# Mutating an antibody Fv against a family 2 glycosyltransferase

The target is a glycosyltransferase family 2 protein from Actinomycetes: MTEVADRVTVVMITHNRRAELERTLKHMTSLSDEAPIVLVDNASTDGTVEMVRDLFPEVRLLALSENLGGVARNRAVDIVTTPYVAFCDDDTRWQEGALSLGAARLDA

The starting Fv, with each chain numbered sequentially: VH: EVQLVESGGGLVQPGGSLRLSCAASGYEISLYMIHWVRQAPGKGLEWVGYNFLKRGATNYNEKFKGRFTISSDKSKNTAYLQMNSLRAEDTAVYYCSRPRHFYTFYYWGQGTLVTVSS VL: DIQMTQSPSSLSASVGDRVTITCRASQALDKYLAWYQQKPGKAPKLLIYSARVLQTGVPSRFSGSGSGTDFTLTISSLQPEDFATYYCQEDYDRATTFGQGTKVEIK

Predicted complex (target, then binder):
Amino acid sequence: MTEVADRVTVVMITHNRRAELERTLKHMTSLSDEAPIVLVDNASTDGTVEMVRDLFPEVRLLALSENLGGVARNRAVDIVTTPYVAFCDDDTRWQEGALSLGAARLDA
Amino acid sequence: EVQLVESGGGLVQPGGSLRLSCAASGYEISLYMIHWVRQAPGKGLEWVGYNFLKRGATNYNEKFKGRFTISSDKSKNTAYLQMNSLRAEDTAVYYCSRPRHFYTFYYWGQGTLVTVSS
Amino acid sequence: DIQMTQSPSSLSASVGDRVTITCRASQALDKYLAWYQQKPGKAPKLLIYSARVLQTGVPSRFSGSGSGTDFTLTISSLQPEDFATYYCQEDYDRATTFGQGTKVEIK
Repeated sequence: MTEVADRVTVVMITHNRRAELERTLKHMTSLSDEAPIVLVDNASTDGTVEMVRDLFPEVRLLALSENLGGVARNRAVDIVTTPYVAFCDDDTRWQEGALSLGAARLDA
Repeated sequence: EVQLVESGGGLVQPGGSLRLSCAASGYEISLYMIHWVRQAPGKGLEWVGYNFLKRGATNYNEKFKGRFTISSDKSKNTAYLQMNSLRAEDTAVYYCSRPRHFYTFYYWGQGTLVTVSS
Repeated sequence: DIQMTQSPSSLSASVGDRVTITCRASQALDKYLAWYQQKPGKAPKLLIYSARVLQTGVPSRFSGSGSGTDFTLTISSLQPEDFATYYCQEDYDRATTFGQGTKVEIK
């Protein structure tokens, strides 16, 4: 539990995909590894920012004023405080334990 | 398990210098931020600053800039707080801490007391 | 510099009481605020981060609320082990500031 949360930060980018993101974050925040999540919002206009702030307080949100595409993930890396970063899309759903297994391989 | 142990506190005269140590075990200090937080007797918590070896970064509370230096030694798995030009108001328990969720301090040592007095 | 002001500076309460502590920031923090408990002679203990997210292992009688500049820590039914000093802390950017503390004493 605390081991992955100490070692890996999940970085996710989104733009105007509120419904898909909500499902993905419900899944990702339910994992027992409790890894910190940084979400970069590429200037969504569909209520994404409000939804994340209301439903997922544990997610660190970077709400950009313009859409930077994939380059937006660089903004998240600047605030990461764990040694490892796992990049994922706003529709990525990792199985329980996947981050723990990946982190163990990197430590070896 | 993650453990942090401060040492090096003691009595020092005004104008003097002292180096505190924060020995880390259960993880590699070079991969994480290490912060110093102090607490004067009967007073509240005051953030001093951090060192983040992995990113080559340091930052300080402006109150201490120029007098205090935070560094880390990977080979000894230890962080340091160098304090110079000490004053009576620097009398405090000094804690080292490693955050877990961004800058929220989850791991703490037990502190080391510095007394600045004639 | 962000200034953090807690109210009250101290309070007296009995076991079973509902206790509310407030923290006001000099500028908006979104939800990037944490609460700590500290007992005499001990290091602080993290209770809540991101204004309302309970740290694992913290009893559910503790709750946080607020966003922007005004934040509240609530203990729904005070227990003997909850007599302590409580601190808020802004976690907004690359620097951080603690509030001055609120001491909760036995009545």

Every structure here, and every gain, loss or tie in binding, is computed rather than measured.

## The heavy chain around target P83

The first mutant is VH Y32L/K54L. Both original residues rest on target P83, and the tyrosine also touches target D6 and hydrogen-bonds to its backbone. Swapping in the leucines is predicted to make the Fv a stronger binder, and this becomes the baseline. VH L54 stays on the proline, VH L32 makes no lasting contact, and VH R98 picks up a bond to the target D6 backbone. Leucine plausibly suits a nonpolar proline ring better than lysine does, though either mutation could be responsible.

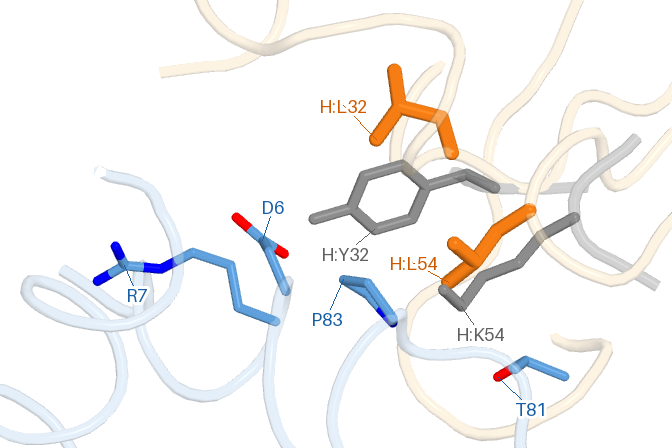
VH Y32L/K54L, with old side chains in gray, new ones in orange, and target D6, R7, T81 and P83 in blue. The close-ups each come from a single predicted structure, whose polar contacts are dashed; the text follows the consensus of the predictions, so the two can differ.

VH L54F puts a ring in place of the leucine on target P83. In the baseline, it leaves predicted binding where it was, so leucine stays. The phenylalanine also reaches target Y84, but VH Y27 lets go of target R7, perhaps an even trade.

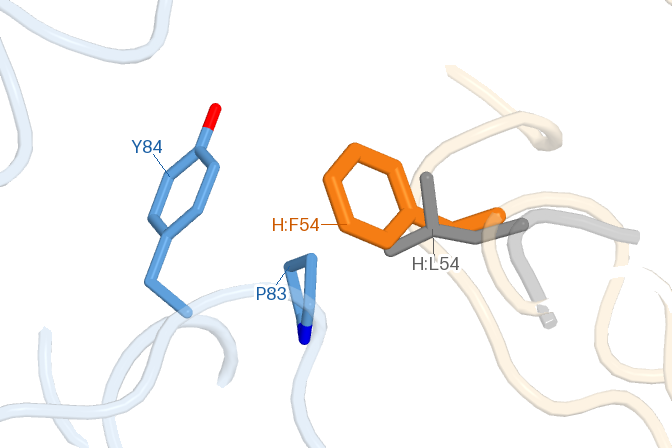
VH L54F beside target P83 and Y84.

## The CDR3 loops at target T81 and R60

VH Y103F with VL D91T changes a tyrosine lying against target T81 and an aspartate salt-bridged to target R60. The thing to know about this pair is that it strengthens the modelled interaction, and both are kept. VH F103 now touches target I79 as well, while VL T91 hydrogen-bonds to target R60 through its backbone. Losing the hydroxyl may let the ring settle against the hydrophobic isoleucine, although neither mutation is tested alone.

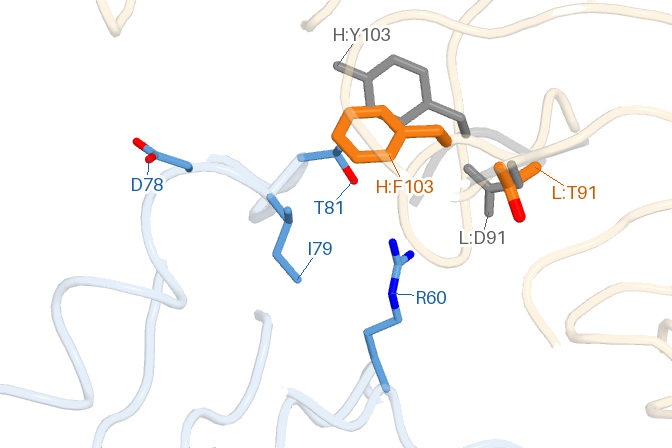
VH Y103F and VL D91T with target R60, D78, I79 and T81.

## Loops facing target R105, P57 and R60

VH L31D replaces another leucine that sits on target P83. Swapping it in should, by prediction, give a stronger binder, so it joins the baseline. The aspartate keeps the proline contact and forms a salt bridge with target R105, which VH L54 now touches too. Pairing opposite charges is the likely benefit.

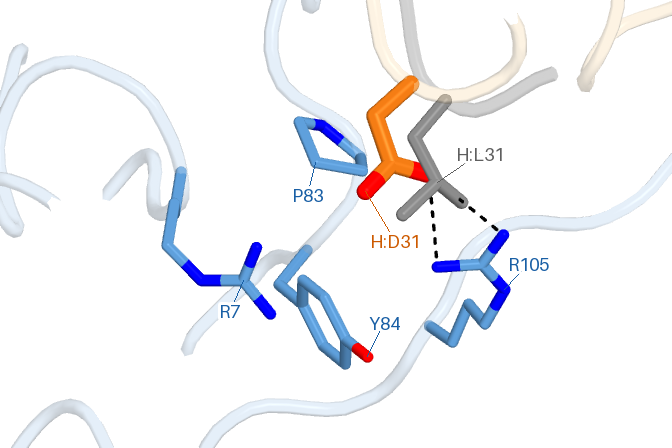
VH L31D among target R7, P83, Y84 and R105.

In VL R52Y/Y92H, the outgoing arginine lies on target P57 and hydrogen-bonds to the backbone of target R53 and D54, while the outgoing tyrosine's backbone bonds to target R60. Placed in the baseline, the pair shifts computed binding unfavorably and is dropped. VL H92 preserves its backbone bond, but VL Y52 retains only the proline contact. The arginine's lost bonds are a likely cost, though VH R55 also loses backbone bonds elsewhere.

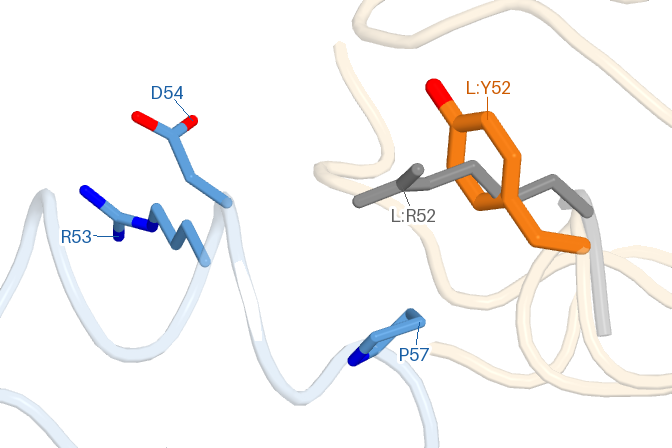
VL R52Y near target R53, D54 and P57.

VH G26Q/L54Y alters a glycine that grazes target T2 and a leucine now nestled against target P83, R105, L106 and D107, with a backbone bond to target A108. This mutant greatly weakens the predicted interaction and is discarded. VH Q26 finds no stable partner, VH Y54 holds only the proline, and the VH D31 salt bridge disappears. Phenylalanine was tolerated at VH 54 before those extra contacts formed, so the hydroxyl or the closer surroundings may be the problem, as may the loss of a flexible glycine.

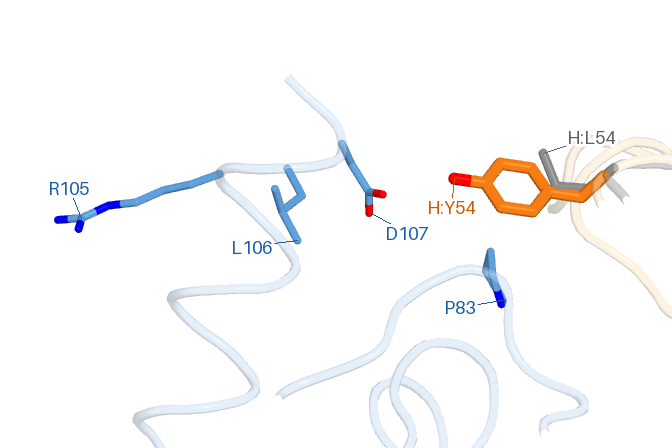
VH L54Y with target P83, R105, L106 and D107.

VL D93N neutralizes an aspartate that only brushes target R60. The swap is expected to leave an equally good binder, and the baseline stands. The asparagine has no steady contact, suggesting that this charge matters little.

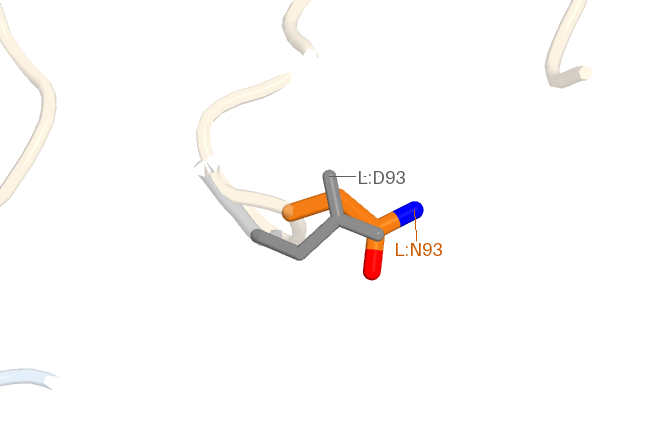
VL D93N, with no target residue close enough to draw.

## The heavy chain at target D6, P36 and T81

VH Y27G/F102Y changes two aromatics. The tyrosine touches target T2, D6 and R7, hydrogen-bonding to D6 and the E3 backbone; the phenylalanine lies against target T9, P36, I37, V38, R60 and I79. Added to the baseline, the pair moves predicted binding in an unfavorable direction and is rejected. VH G27 loses hold, while VH Y102 gains hydrogen bonds to the target backbone but leaves target T9 and I79. Those bonds may not repay burying a hydroxyl in a largely nonpolar patch, though the glycine could share the blame.

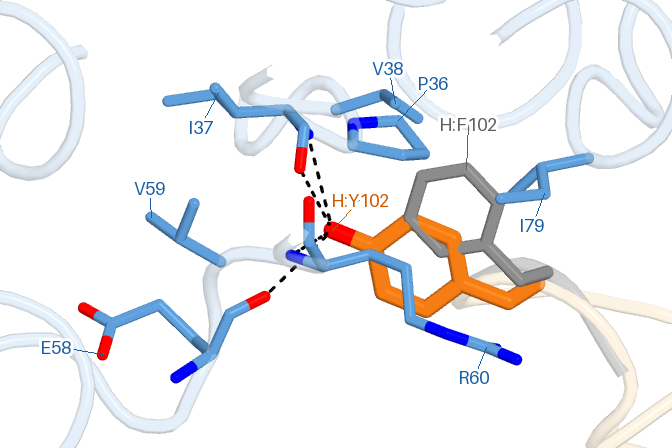
VH F102Y with target residues including P36, I37, V38, R60 and I79.

VH Y27N/H101Y replaces the same tyrosine and a histidine that skims target E34 and P36. The point here is that the modelled interaction is left about the same, so neither is kept. VH N27 only grazes target R7, while VH Y101 hydrogen-bonds to target E34 and rests on P36. Either the changes offset each other, or VH Y27 matters less than its contacts suggest.

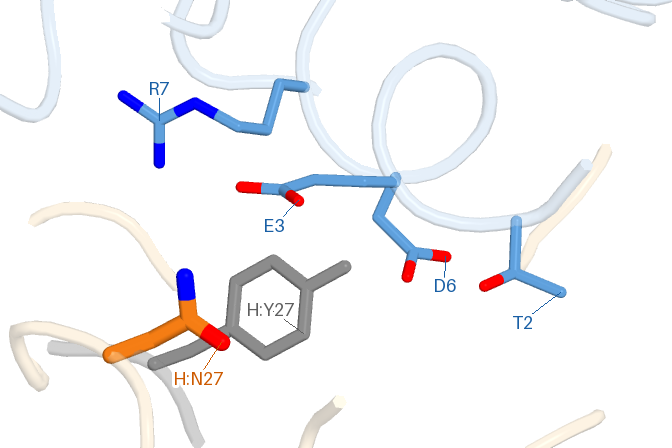
VH Y27N beside target T2, E3, D6 and R7.

VH M33P/F103Q replaces two residues on target T81, with the phenylalanine also touching target R60 and I79. Swapping these in leaves a far weaker binder by prediction, and the baseline is unchanged. The complex cannot be modelled reliably, so there are no contacts to interpret. Proline might distort CDR-H1, and glutamine may be a poor substitute for a hydrophobic ring.

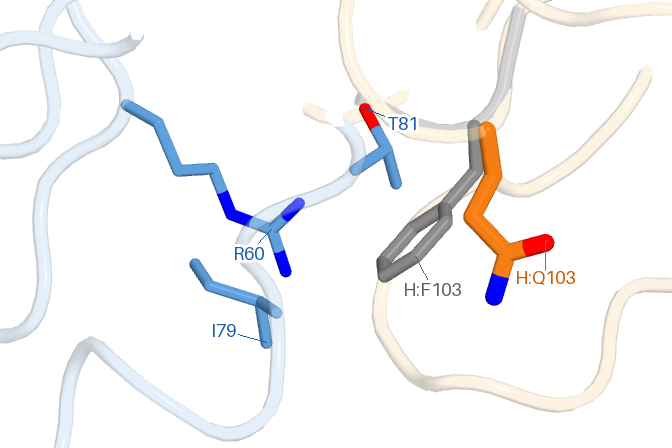
VH F103Q with target R60, I79 and T81.

VH F52Y/Y107G changes a phenylalanine on target T81 and a tyrosine that touches and hydrogen-bonds to target D6. In the baseline, the pair leaves computed binding where it was and is not adopted. VH Y52 keeps the threonine contact, while VH G107 no longer engages the target. That tyrosine seems dispensable, perhaps because VH R98 and R100 also hold target D6.

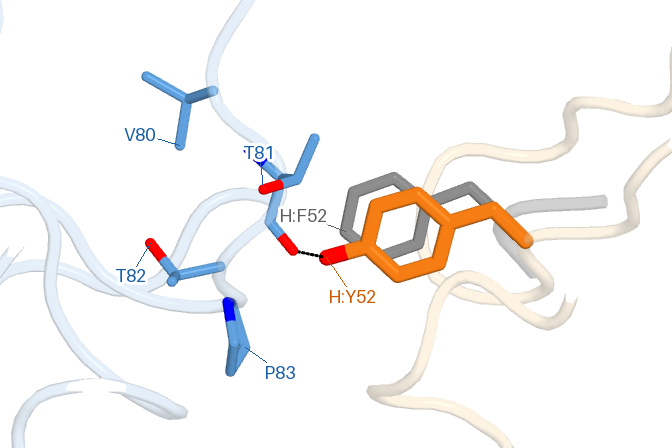
VH F52Y near target V80, T81, T82 and P83.

## The light-chain loops and their heavy-chain neighbors

The next mutant combines VH F105L with VL K31N/Y32V. The phenylalanine has no regular target contact. The lysine touches target P57 and bonds to the V59 backbone, while the tyrosine touches target R60 and bonds to the L61 backbone. What matters about this trio is that it strengthens the predicted interaction, and it becomes the baseline. VL N31 bonds to the target P57 backbone, VL V32 stays on target R60, and VH H101 gains a bond to the target E58 backbone. VH L105 remains out of contact, and VH R55 loses backbone bonds, so the contacts do not clearly explain the gain.

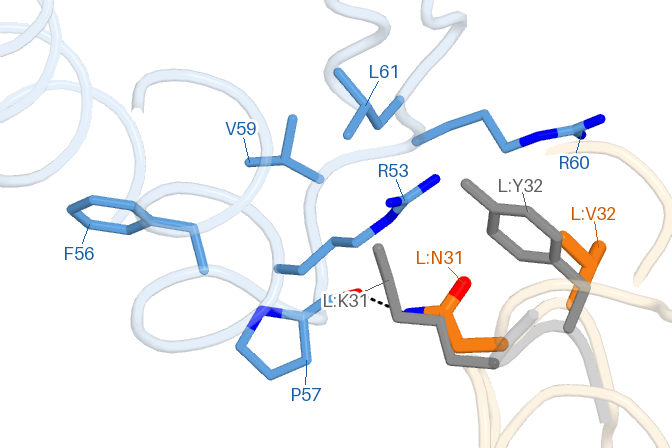
VL K31N/Y32V with target R53, F56, P57, V59, R60 and L61.

VH Y27L with VL R94K replaces the tyrosine on target D6 and R7 and an arginine just within reach of target D78. Making both swaps is predicted to give an equally good binder, so the baseline stays. VH L27 leans on target T2 and R7, and VL K94 remains peripheral. Again, VH 27 appears not to need a ring.

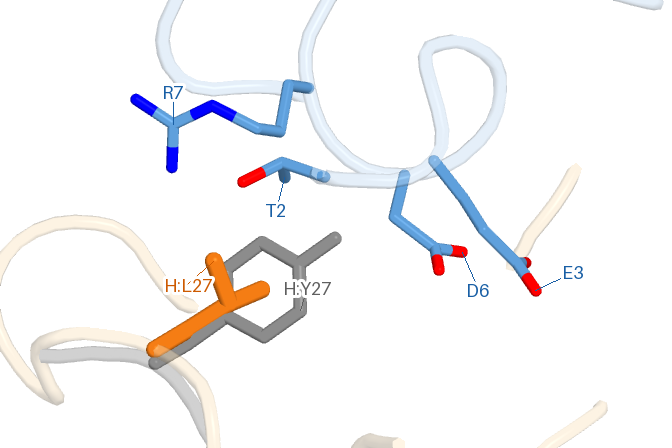
VH Y27L beside target T2, E3, D6 and R7.

VH H101K with VL V53N changes the histidine that touches target P36 and bonds to the E58 backbone, plus a valine against target P57 and E58. Placed in the baseline, they shift predicted binding sharply for the worse and are dropped. VH K101 stays on target P36 but bonds to the E34 backbone instead, and VL N53 loses target P57. A loosened grip on target P57 and E58 is a plausible cause.

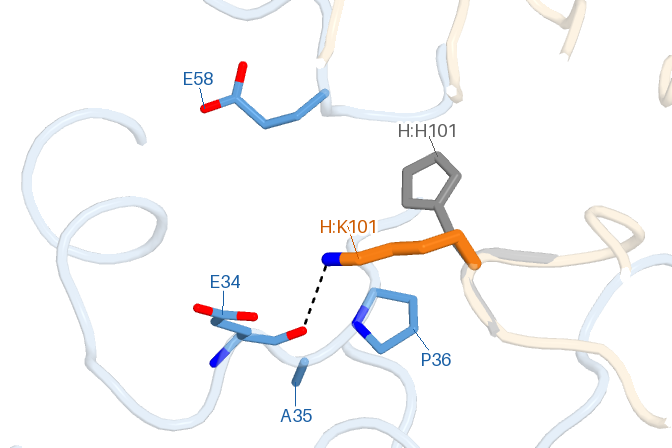
VH H101K with target E34, A35, P36 and E58.

## The base of CDR-H3

VH P99L/Y107L replaces a proline that hardly reaches target T81 and the tyrosine bonded to target D6. The thing to know is that this greatly weakens the computed interaction, so it is not kept. VH L99 presses against the threonine, VH L107 loses contact, and VH L54 separates from target R105, L106 and A108. Since glycine was tolerated at VH 107, the likelier cause is losing the proline, which may set the loop's shape.

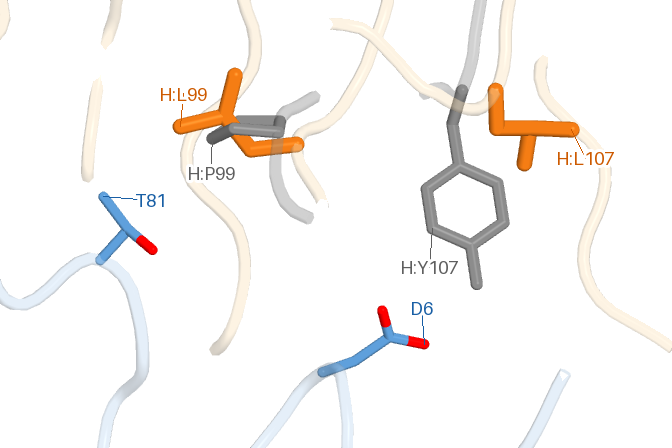
VH P99L/Y107L with target D6 and T81.

## The whole interface

The best design carries VH L31D/Y32L/K54L/Y103F/F105L and VL K31N/Y32V/D91T, and is predicted to bind far better than the start: VH: EVQLVESGGGLVQPGGSLRLSCAASGYEISDLMIHWVRQAPGKGLEWVGYNFLLRGATNYNEKFKGRFTISSDKSKNTAYLQMNSLRAEDTAVYYCSRPRHFFTLYYWGQGTLVTVSS VL: DIQMTQSPSSLSASVGDRVTITCRASQALDNVLAWYQQKPGKAPKLLIYSARVLQTGVPSRFSGSGSGTDFTLTISSLQPEDFATYYCQETYDRATTFGQGTKVEIK

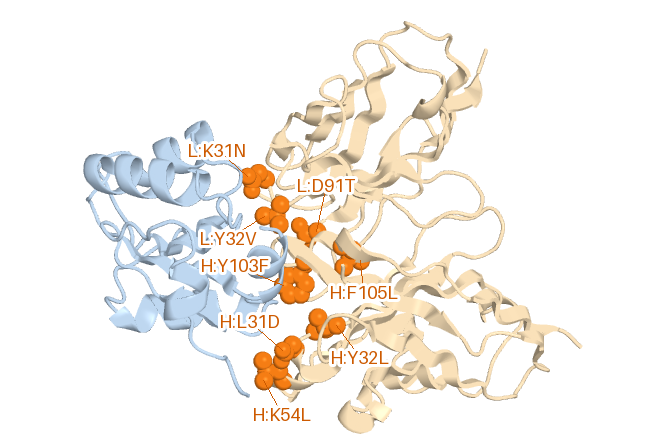
The final complex, with the target in pale blue, the binder in pale orange and the mutated side chains as orange spheres.

The predictions favor a hydrophobic center: phenylalanines at VH 102 and 103 around target I79, VH M33 and an aromatic at VH 52 on target T81, and leucine at VH 54 between target P83 and L106. Around it, they favor an acid at VH 31 for target R105, arginine at VL 52 for the target backbone, and a small nonpolar residue at VL 53 for target P57. VH R98 and R100 pair with target D6, though neither is mutated. VH 27, VH 107, VL 93 and VL 94 appear more forgiving.

The predicted losses all come from double mutants, so individual blame is uncertain. They argue against adding polar groups at VH 54, 102 or 103 or VL 53, replacing VL R52, putting lysine at VH 101, introducing proline at VH 33, or removing it at VH 99.